The surface that the binder covers on Gene product 88 domain-containing protein is built from helices and loops. It mixes tyrosines and aliphatic side chains with lysines, arginines and histidines.

Target sequence: MNLKQAIAIAGPLGYPAKMPGTSYGISAQACLTGAKLAKIKGSVCYGCYALKANYLYPSVQQAHAKRLAGIASPHWTAAMVAHINHAQSLRYKRGRKALGKLAKGYHRWFDSGDLQSVEHLTKICAVAALTPTIKHWLPTRELAIVKAYQAQGGTIPKNLVIRVSATMVDGDPTQAWPTTSRVHSSKPAKGARACPAPQQGGKCGDCRACWNPKIKSISYHLH

Starting design, an 87-residue minibinder: NDDEMMDMIMEDIRDLFFMLIILVGDEYGLSDDQVEEAFDFVDDQMDYHNWRPTQAEVDEAKEMVYELIQSFGVTYEEIDEFLNEIN

This is the structural model for those sequences.
């Protein structure tokens, strides 16, 4: 499968300037738990920027909607594998820190959106298993989907870190999952790794904690 | 705050342009210097007088990126073919 075919099936990857590697965001309007939380003052989803971006910029909405629709394709897993492997071969590292020599080998799921189903997670796990040299980070508020996947015999590849996100600002993350995240309004939570991005112009810099399964909990500053 | 939220939204818009530049540059053999020139052009367009563009201004900037890519030797027909293949 060539790159153009992969994009036609799954939509393009994101090439974010402020984190290593590539990303894959889908429409935040399709979020299950996040859509309910977006109505709750004090939740991390309240005033979600991804929903605002879709509302203000049809180009952003179209890109996210194409990715969401592509998940249903029986060719989606192969398309994602082809595109992720292509991104690792790109030579334009000087202009894009995310694709630079130090930034290669990383992929983030859901810079917008969240898990849609067990079938969706099954496909993501297949992508991660077929790209074993890439470290995958999957932030999610859909713990029930993750648990259902495991209950039906699904395995999480060693190169995929699923981080279950706390729902409320300054709230505790679940204890039912070993790798979590949370949002603080002023000070990082006790015992959590503080994301350094606020002190680094919003950039990850050298930090790779989100992709490290040995880092139990990460605390992000509220924007 | 609203300014930080809008900056994140503008990163999404900028990423669409960067995606186009990276993919076209790889497909048609742009040099590293040409790709970086196109990145700088996009950053200048996002910062020029209209930090918060309308969708119409985003589309206009997109056309200016296509003109820059053509100046590097990629024909209008090649750009159009590429865009049709990824739709």
């Amino acid at each position: 499968m060539n790159l153009k075919q992969a994009i036609a099936i799954a939509g393009p990857l994101g090439y974010p300037a402020k984190m290593p590697g590539t990303s894959y965001g889908i429409s935040a309007q399709a979020c299950l738990t996040g859509a309910k939380l977006a109505k709750i003052k004090g939740s991390v989803c309240y005033g979600c920027y991804a929903l605002k971006a879709n509302y203000l910029y049809p180009s952003v909405q179209q890109a996210h909607a194409k990715r969401l629709a592509g998940i249903a394709s029986p060719h989606w897993t192969a398309a994602m594998v082809a595109h992720i492997n292509h991104a690792q071969s790109l030579r334009y590292k000087r202009g894009r820190k995310a694709l630079g020599k130090l930034a290669k080998g990383y992929h983030r799921w859901f810079d917008s959106g969240d898990l849609q189903s067990v079938e969706h997670l099954t496909k993501i796990c297949a992508v991660a298993a077929l790209t074993p040299t890439i470290k995958h980070w999957l932030p999610t508020r859909e713990l029930a989907i993750v648990k259902a996947y495991q209950a039906q015999g699904g395995t999480i590849p060693k190169n995929l870190v699923i981080r279950v996100s706390a729902t409320m600002v300054d709230g505790d993350p679940t204890q039912a999952w070993p790798t979590t995240s949370r949002v603080h309004s002023s000070k990082p939570a006790k015992g959590a790794r503080a994301c350094p991005a606020p002190q680094q112009g919003g950039k990850c810099g050298d930090c790779r904690a989100c992709w490290n399964p040995k880092i139990k909990s990460i605390s992000y500053h509220l924007h | 705050n609203d300014d930080e939220m809008m900056d994140m939204i503008m990163e999404d818009i900028r990423d669409l342009f960067f995606m186009l530049i990276i993919l076209v540059g790889d497909e048609y053999g742009l040099s590293d210097d040409q790709v970086e020139e196109a990145f700088d052009f996009v950053d200048d367009q996002m910062d020029y007088h209209n930090w918060r563009p309308t969708q119409a201004e985003v589309d206009e900037a997109k056309e200016m990126v296509y003109e820059l890519i053509q100046s590097f030797g990629v024909t209008y027909e090649e750009i159009d073919e590429f865009l049709n293949e990824i739709n």

Nothing here is measured: the structures are predictions, and every verdict on binding is inferred from them.

The binder's first helix supplies most of the interface, running from target Tyr49 and Tyr57 past Pro12 to Lys4 and His86. Its second helix meets the target loop around Tyr92, its third lies by target Tyr57, and its fourth reaches target Lys4, Ile7 and Lys66. Each round alters the parent, the best design so far, and is compared with it.

## Round 1: Position 19

Met19→Gln makes the design far more likely to bind, by the model. In the first helix, methionine rests against target Pro12 and Tyr15. Glutamine keeps Pro12, trades Tyr15 for Ile7, and hydrogen-bonds to the target's His83 and Leu13 backbone. Its amide probably satisfies polar groups that methionine cannot. Although binder Glu27 loses a salt bridge to target Lys4, Gln19 is carried forward.

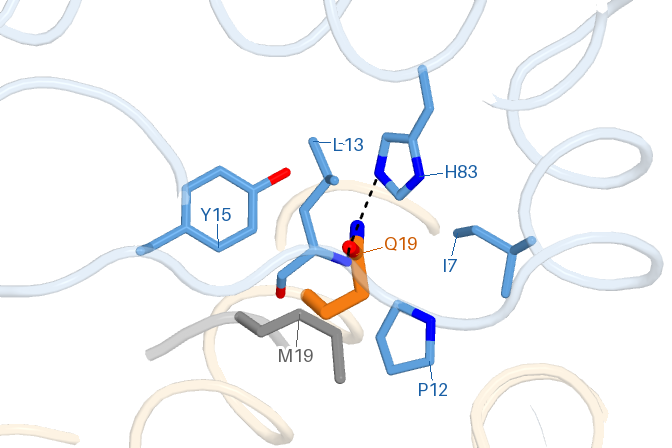
Met19→Gln, with the old side chain in gray, the new one in orange, and target Ile7, Pro12, Leu13, Tyr15 and His83 in blue. Dashes in these pictures mark polar contacts in a single prediction; some don't hold up in repeat predictions, and the text doesn't count them.

## Round 2: Position 36

With Glu36→Lys, predicted binding becomes less likely. The glutamate, in the second helix, lies against target Tyr92 and Lys93 and hydrogen-bonds to the backbone of Lys93 and Arg94. Lysine finds no lasting partner, and the binder shifts on the target. This basic loop plausibly repels another positive charge. The parent stays.

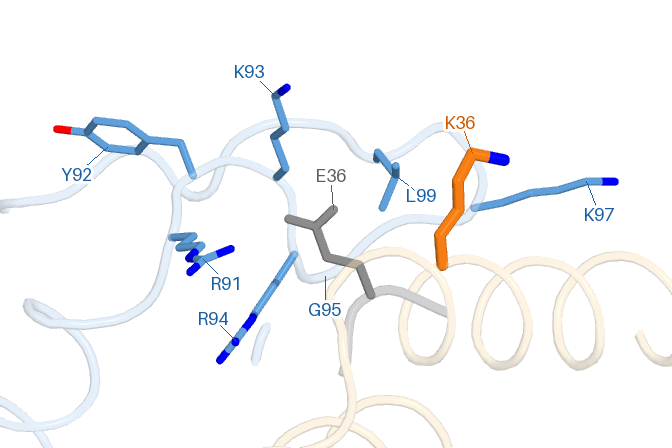
Glu36→Lys beside the target loop that includes Tyr92, Lys93 and Arg94.

## Round 3: Position 87

The model rates Asn87→Leu much more likely to bind. At the binder's C-terminus, asparagine only grazes target Ser59, Gln62 and Lys66, whereas leucine settles against Ser59, Gln62 and Ala63. A branched, nonpolar side chain seems to fit this face of the target helix. Leu87 joins Gln19 in the parent.

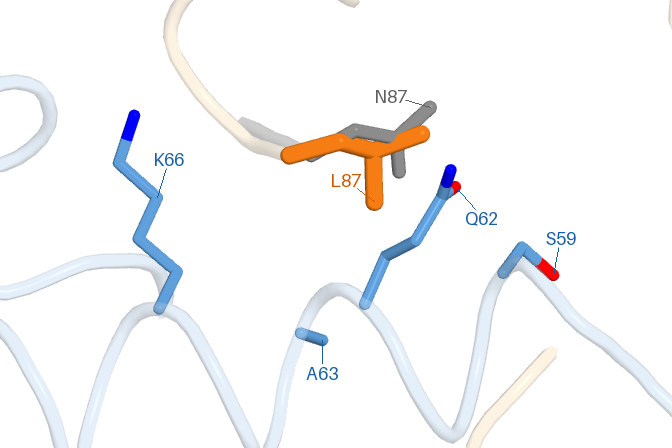
Asn87→Leu with target Ser59, Gln62, Ala63 and Lys66.

## Round 4: Positions 10 and 84

Met10→Phe + Asn84→Trp lowers the modelled likelihood of binding, and neither is kept. In the first helix, Met10 leans on target Tyr57, a contact phenylalanine fails to hold. In the fourth, residue 84 only brushes target Lys66 either way. The lost tyrosine contact is a plausible cause, but the two substitutions cannot be separated here.

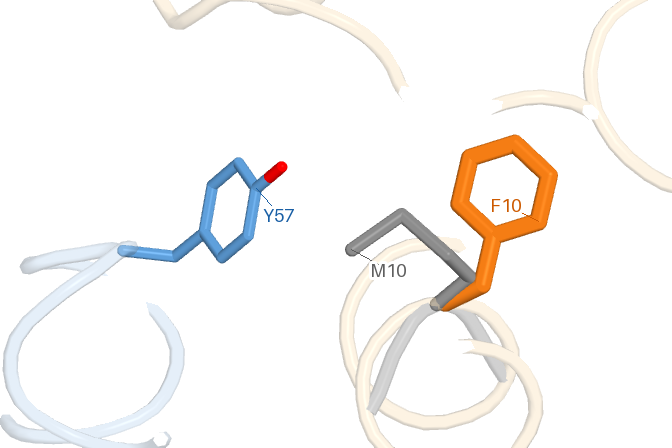
Met10→Phe with target Tyr57.

## Round 5: Position 49

His49→Trp leaves the design far less likely to bind, by the model, and is dropped. This second-helix histidine hardly reaches target Lys18, and tryptophan has no stable target contact. Elsewhere, binder Val58, Glu85 and Ile86 lose their contacts with target Tyr57, Lys4 and Ile7, respectively. The larger ring may disturb how the binder sits, though the local contacts do not explain so large a fall.

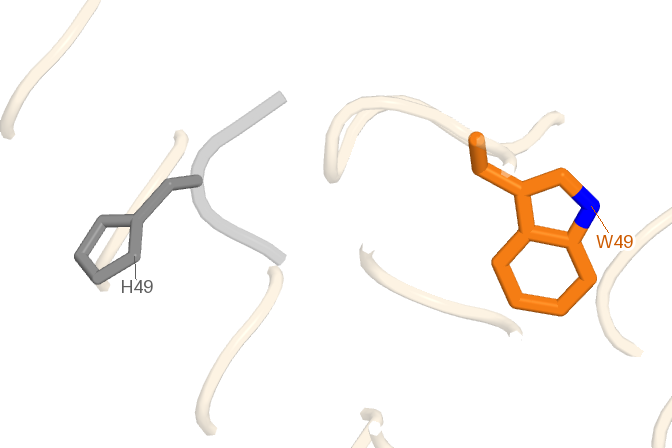
His49→Trp, with the old binder laid onto the new pose and no target residue near enough to draw.

## Round 6: Position 86

After Ile86→Val, binding is predicted to be less likely. From the end of the fourth helix, isoleucine reaches target Ile7 and Pro12. Valine touches target Lys4 instead, and binder Leu87 loses target Ser59. One carbon smaller, valine probably cannot fill the same nonpolar patch, so the parent keeps Ile86.

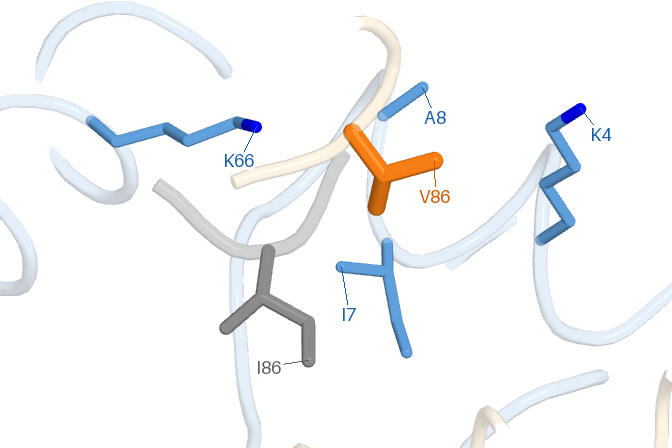
Ile86→Val with target Lys4, Ile7, Ala8 and Lys66, the old binder laid onto the new pose.

## Round 7: Position 26

Asp26→Asn sharply reduces the computed likelihood of binding. Both side chains, late in the first helix, touch target Leu3 and hydrogen-bond to His86, so their contacts explain little. Aspartate's negative charge may strengthen that hydrogen bond or suit the basic surroundings. Asp26 is retained.

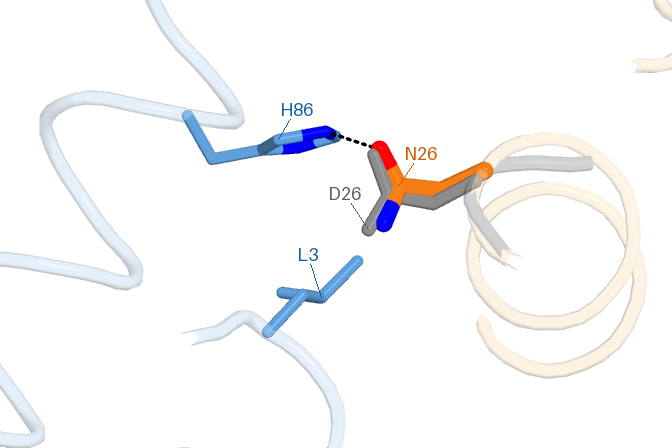
Asp26→Asn with target Leu3 and His86.

## Round 8: Position 36

Glu36→Asn is about as likely to bind as the parent, by the model, and is not adopted. The binder side chain moves its contact from target Tyr92 to Lys93. Read with round 2, this suggests that the loop does not require a negative charge here but disfavors a positive one.

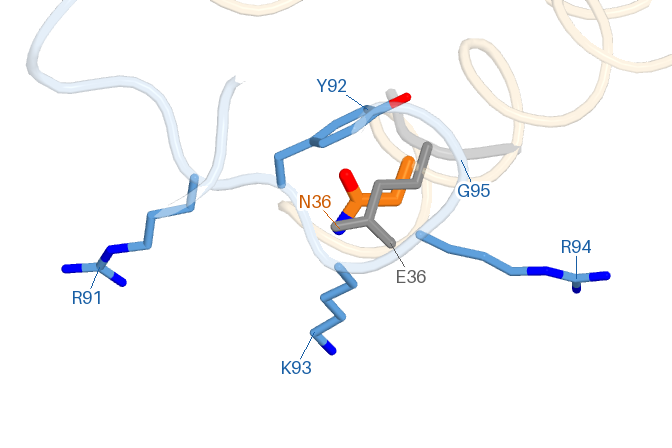
Glu36→Asn beside target Arg91, Tyr92, Lys93, Arg94 and Gly95.

## Round 9: Position 19

The model finds Gln19→Leu far less likely to bind. Leucine still contacts target Ile7, Pro12 and His83, but it cannot hydrogen-bond to His83 or the Leu13 backbone. Both nonpolar residues tried here trail glutamine by a wide margin, which points to those hydrogen bonds as its advantage. Gln19 stays.

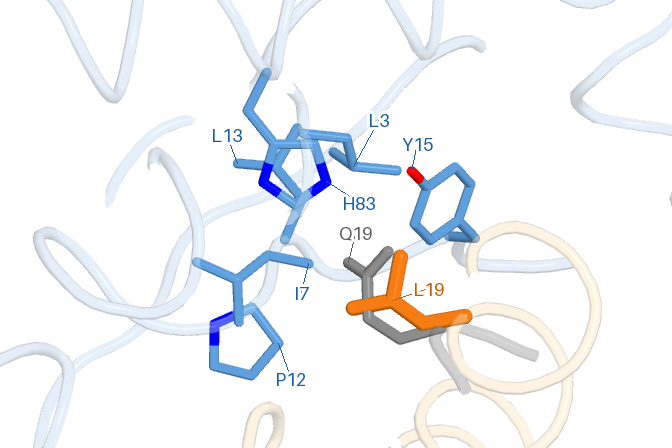
Gln19→Leu among target residues including Ile7, Pro12, Leu13 and His83.

## Round 10: Position 85

Glu85→Gln leaves the predicted chance of binding essentially unchanged. Either fourth-helix residue lies against target Lys4 and hydrogen-bonds through its own backbone to target Lys66. The negative charge appears dispensable, even beside a lysine. The parent stands.

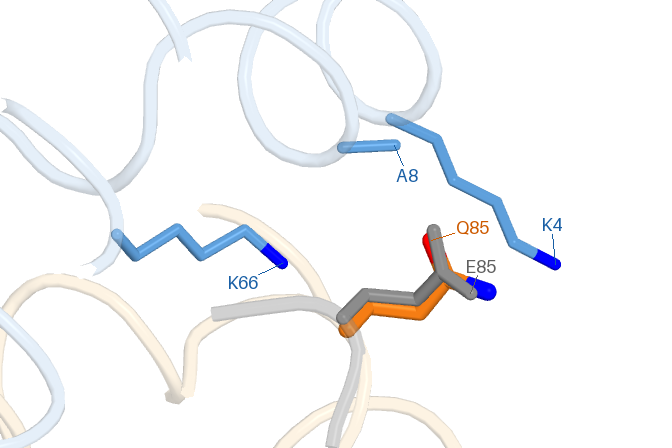
Glu85→Gln with target Lys4, Ala8 and Lys66.

## Round 11: Positions 4 and 87

With Glu4→Lys + Leu87→Phe, the design is much less likely to bind in the model. Early in the first helix, the new lysine still touches target His223 but lacks glutamate's hydrogen bond to it. At the other end, phenylalanine merely skims target Ser59 and Gln62 and loses Ala63, perhaps because its ring fits poorly. Either change could be responsible, and both are discarded.

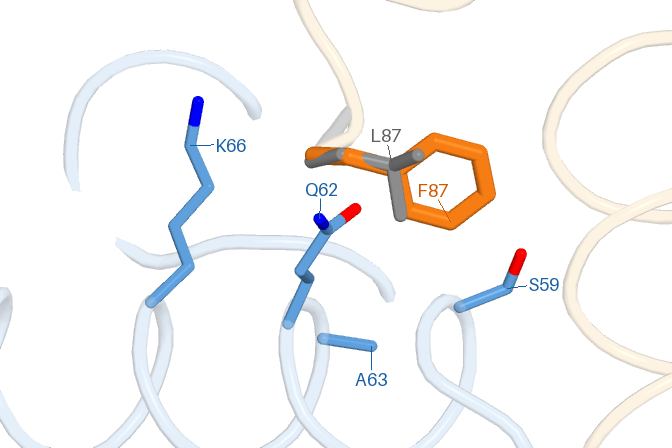
Leu87→Phe with target Ser59, Gln62, Ala63 and Lys66.

## Round 12: Position 6

Met6→Tyr makes little difference to how likely the model considers binding. This first-helix methionine contacts target Leu56, and tyrosine adds target Tyr57. The extra contact brings no evident benefit, so Met6 remains.

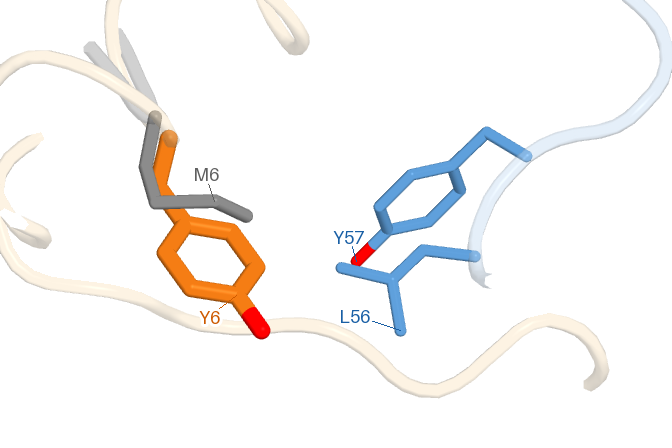
Met6→Tyr with target Leu56 and Tyr57.

## Round 13: Position 84

Asn84→Tyr is roughly level with the parent in predicted likelihood of binding and is not kept. Both residues make only glancing contact with target Lys66. Tolerance of a ring here casts suspicion on Met10→Phe in round 4, although tyrosine cannot stand in exactly for tryptophan.

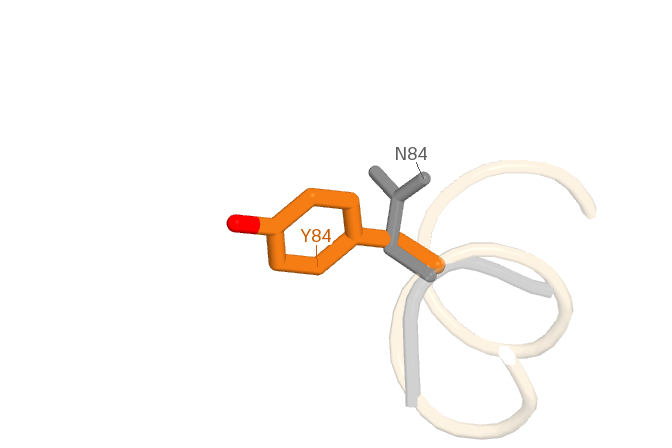
Asn84→Tyr, with no target residue close enough to be drawn.

## Round 14: Positions 27 and 87

Glu27→Met + Leu87→Lys gives a design less likely to bind, by the model. Binder residue 27, in the first helix, touches target Lys4 either way. Lysine at 87 hydrogen-bonds to target Ser59 but gives up Gln62 and Ala63. Losing leucine's packing may be the cost, though the pairing leaves that uncertain. The parent is unchanged.

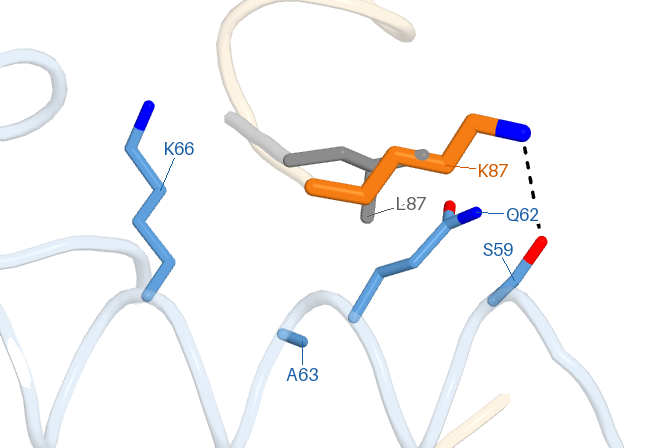
Leu87→Lys with target Ser59, Gln62, Ala63 and Lys66.

## Round 15: Position 85

Glu85→Val raises the modelled likelihood of binding. Valine preserves the contact with target Lys4 and the backbone hydrogen bond to Lys66, and also nestles against target Ile7 and Ala8. Since glutamine removes the charge to little effect, the gain probably comes from nonpolar packing. Val85 enters the parent.

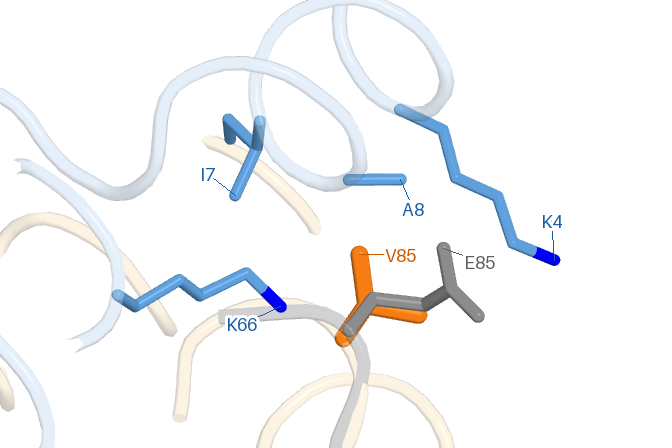
Glu85→Val with target Lys4, Ile7, Ala8 and Lys66.

## Round 16: Positions 53 and 82

Pro53→Leu + Phe82→Leu is more likely to bind, by the model, and both are kept. Binder residue 53, in a loop, retains its backbone hydrogen bond to target Tyr57, and residue 82, in the fourth helix, still meets target Lys4. Elsewhere, binder Gln19 gains target Tyr15, while binder Glu11 loses target Pro16. These contacts offer no clear explanation, and neither substitution can be credited alone.

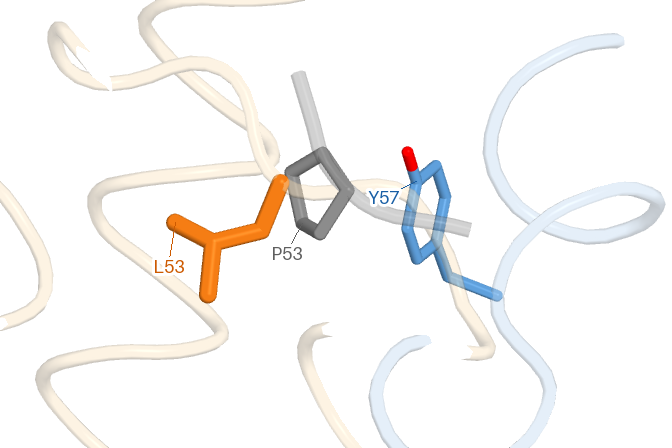
Pro53→Leu with target Tyr57.

The best design overall carries Met19→Gln + Pro53→Leu + Phe82→Leu + Glu85→Val + Asn87→Leu. Its interface is confidently predicted, and the model rates it far more likely to bind than the start.

Final sequence: NDDEMMDMIMEDIRDLFFQLIILVGDEYGLSDDQVEEAFDFVDDQMDYHNWRLTQAEVDEAKEMVYELIQSFGVTYEEIDELLNVIL

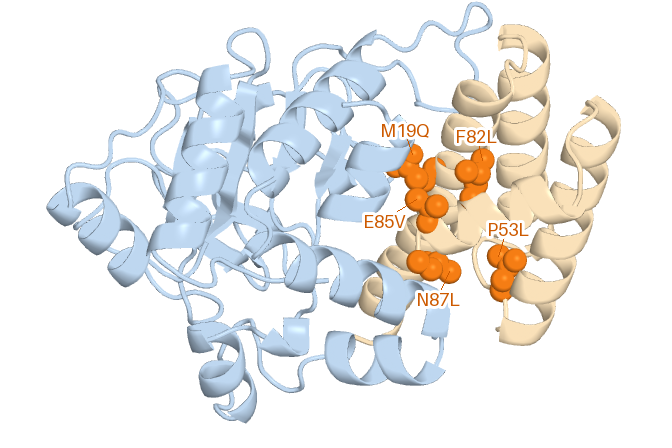
The whole final complex, with the target in pale blue, the binder in pale orange, and side chains that differ from the start as orange spheres.

Against this target, the predictions favor two polar anchors on the binder's first helix: glutamine at 19, bonding to target His83 and the Leu13 backbone, and aspartate at 26, facing target His86. At the binder's C-terminal end they favor branched, nonpolar side chains, with Val85 and Ile86 on the patch around target Ile7, and Leu87 against target Ser59 and Gln62. Leucines at binder positions 53 and 82 are favored as a pair.

The predictions disfavor methionine or leucine at binder position 19, asparagine at 26, a positive charge at 36, tryptophan at 49 and the smaller valine at 86. Paired substitutions also argue, less directly, against replacing binder Met10 or Leu87. There is more freedom at binder positions 6 and 84, where the model tolerates tyrosine without rewarding it.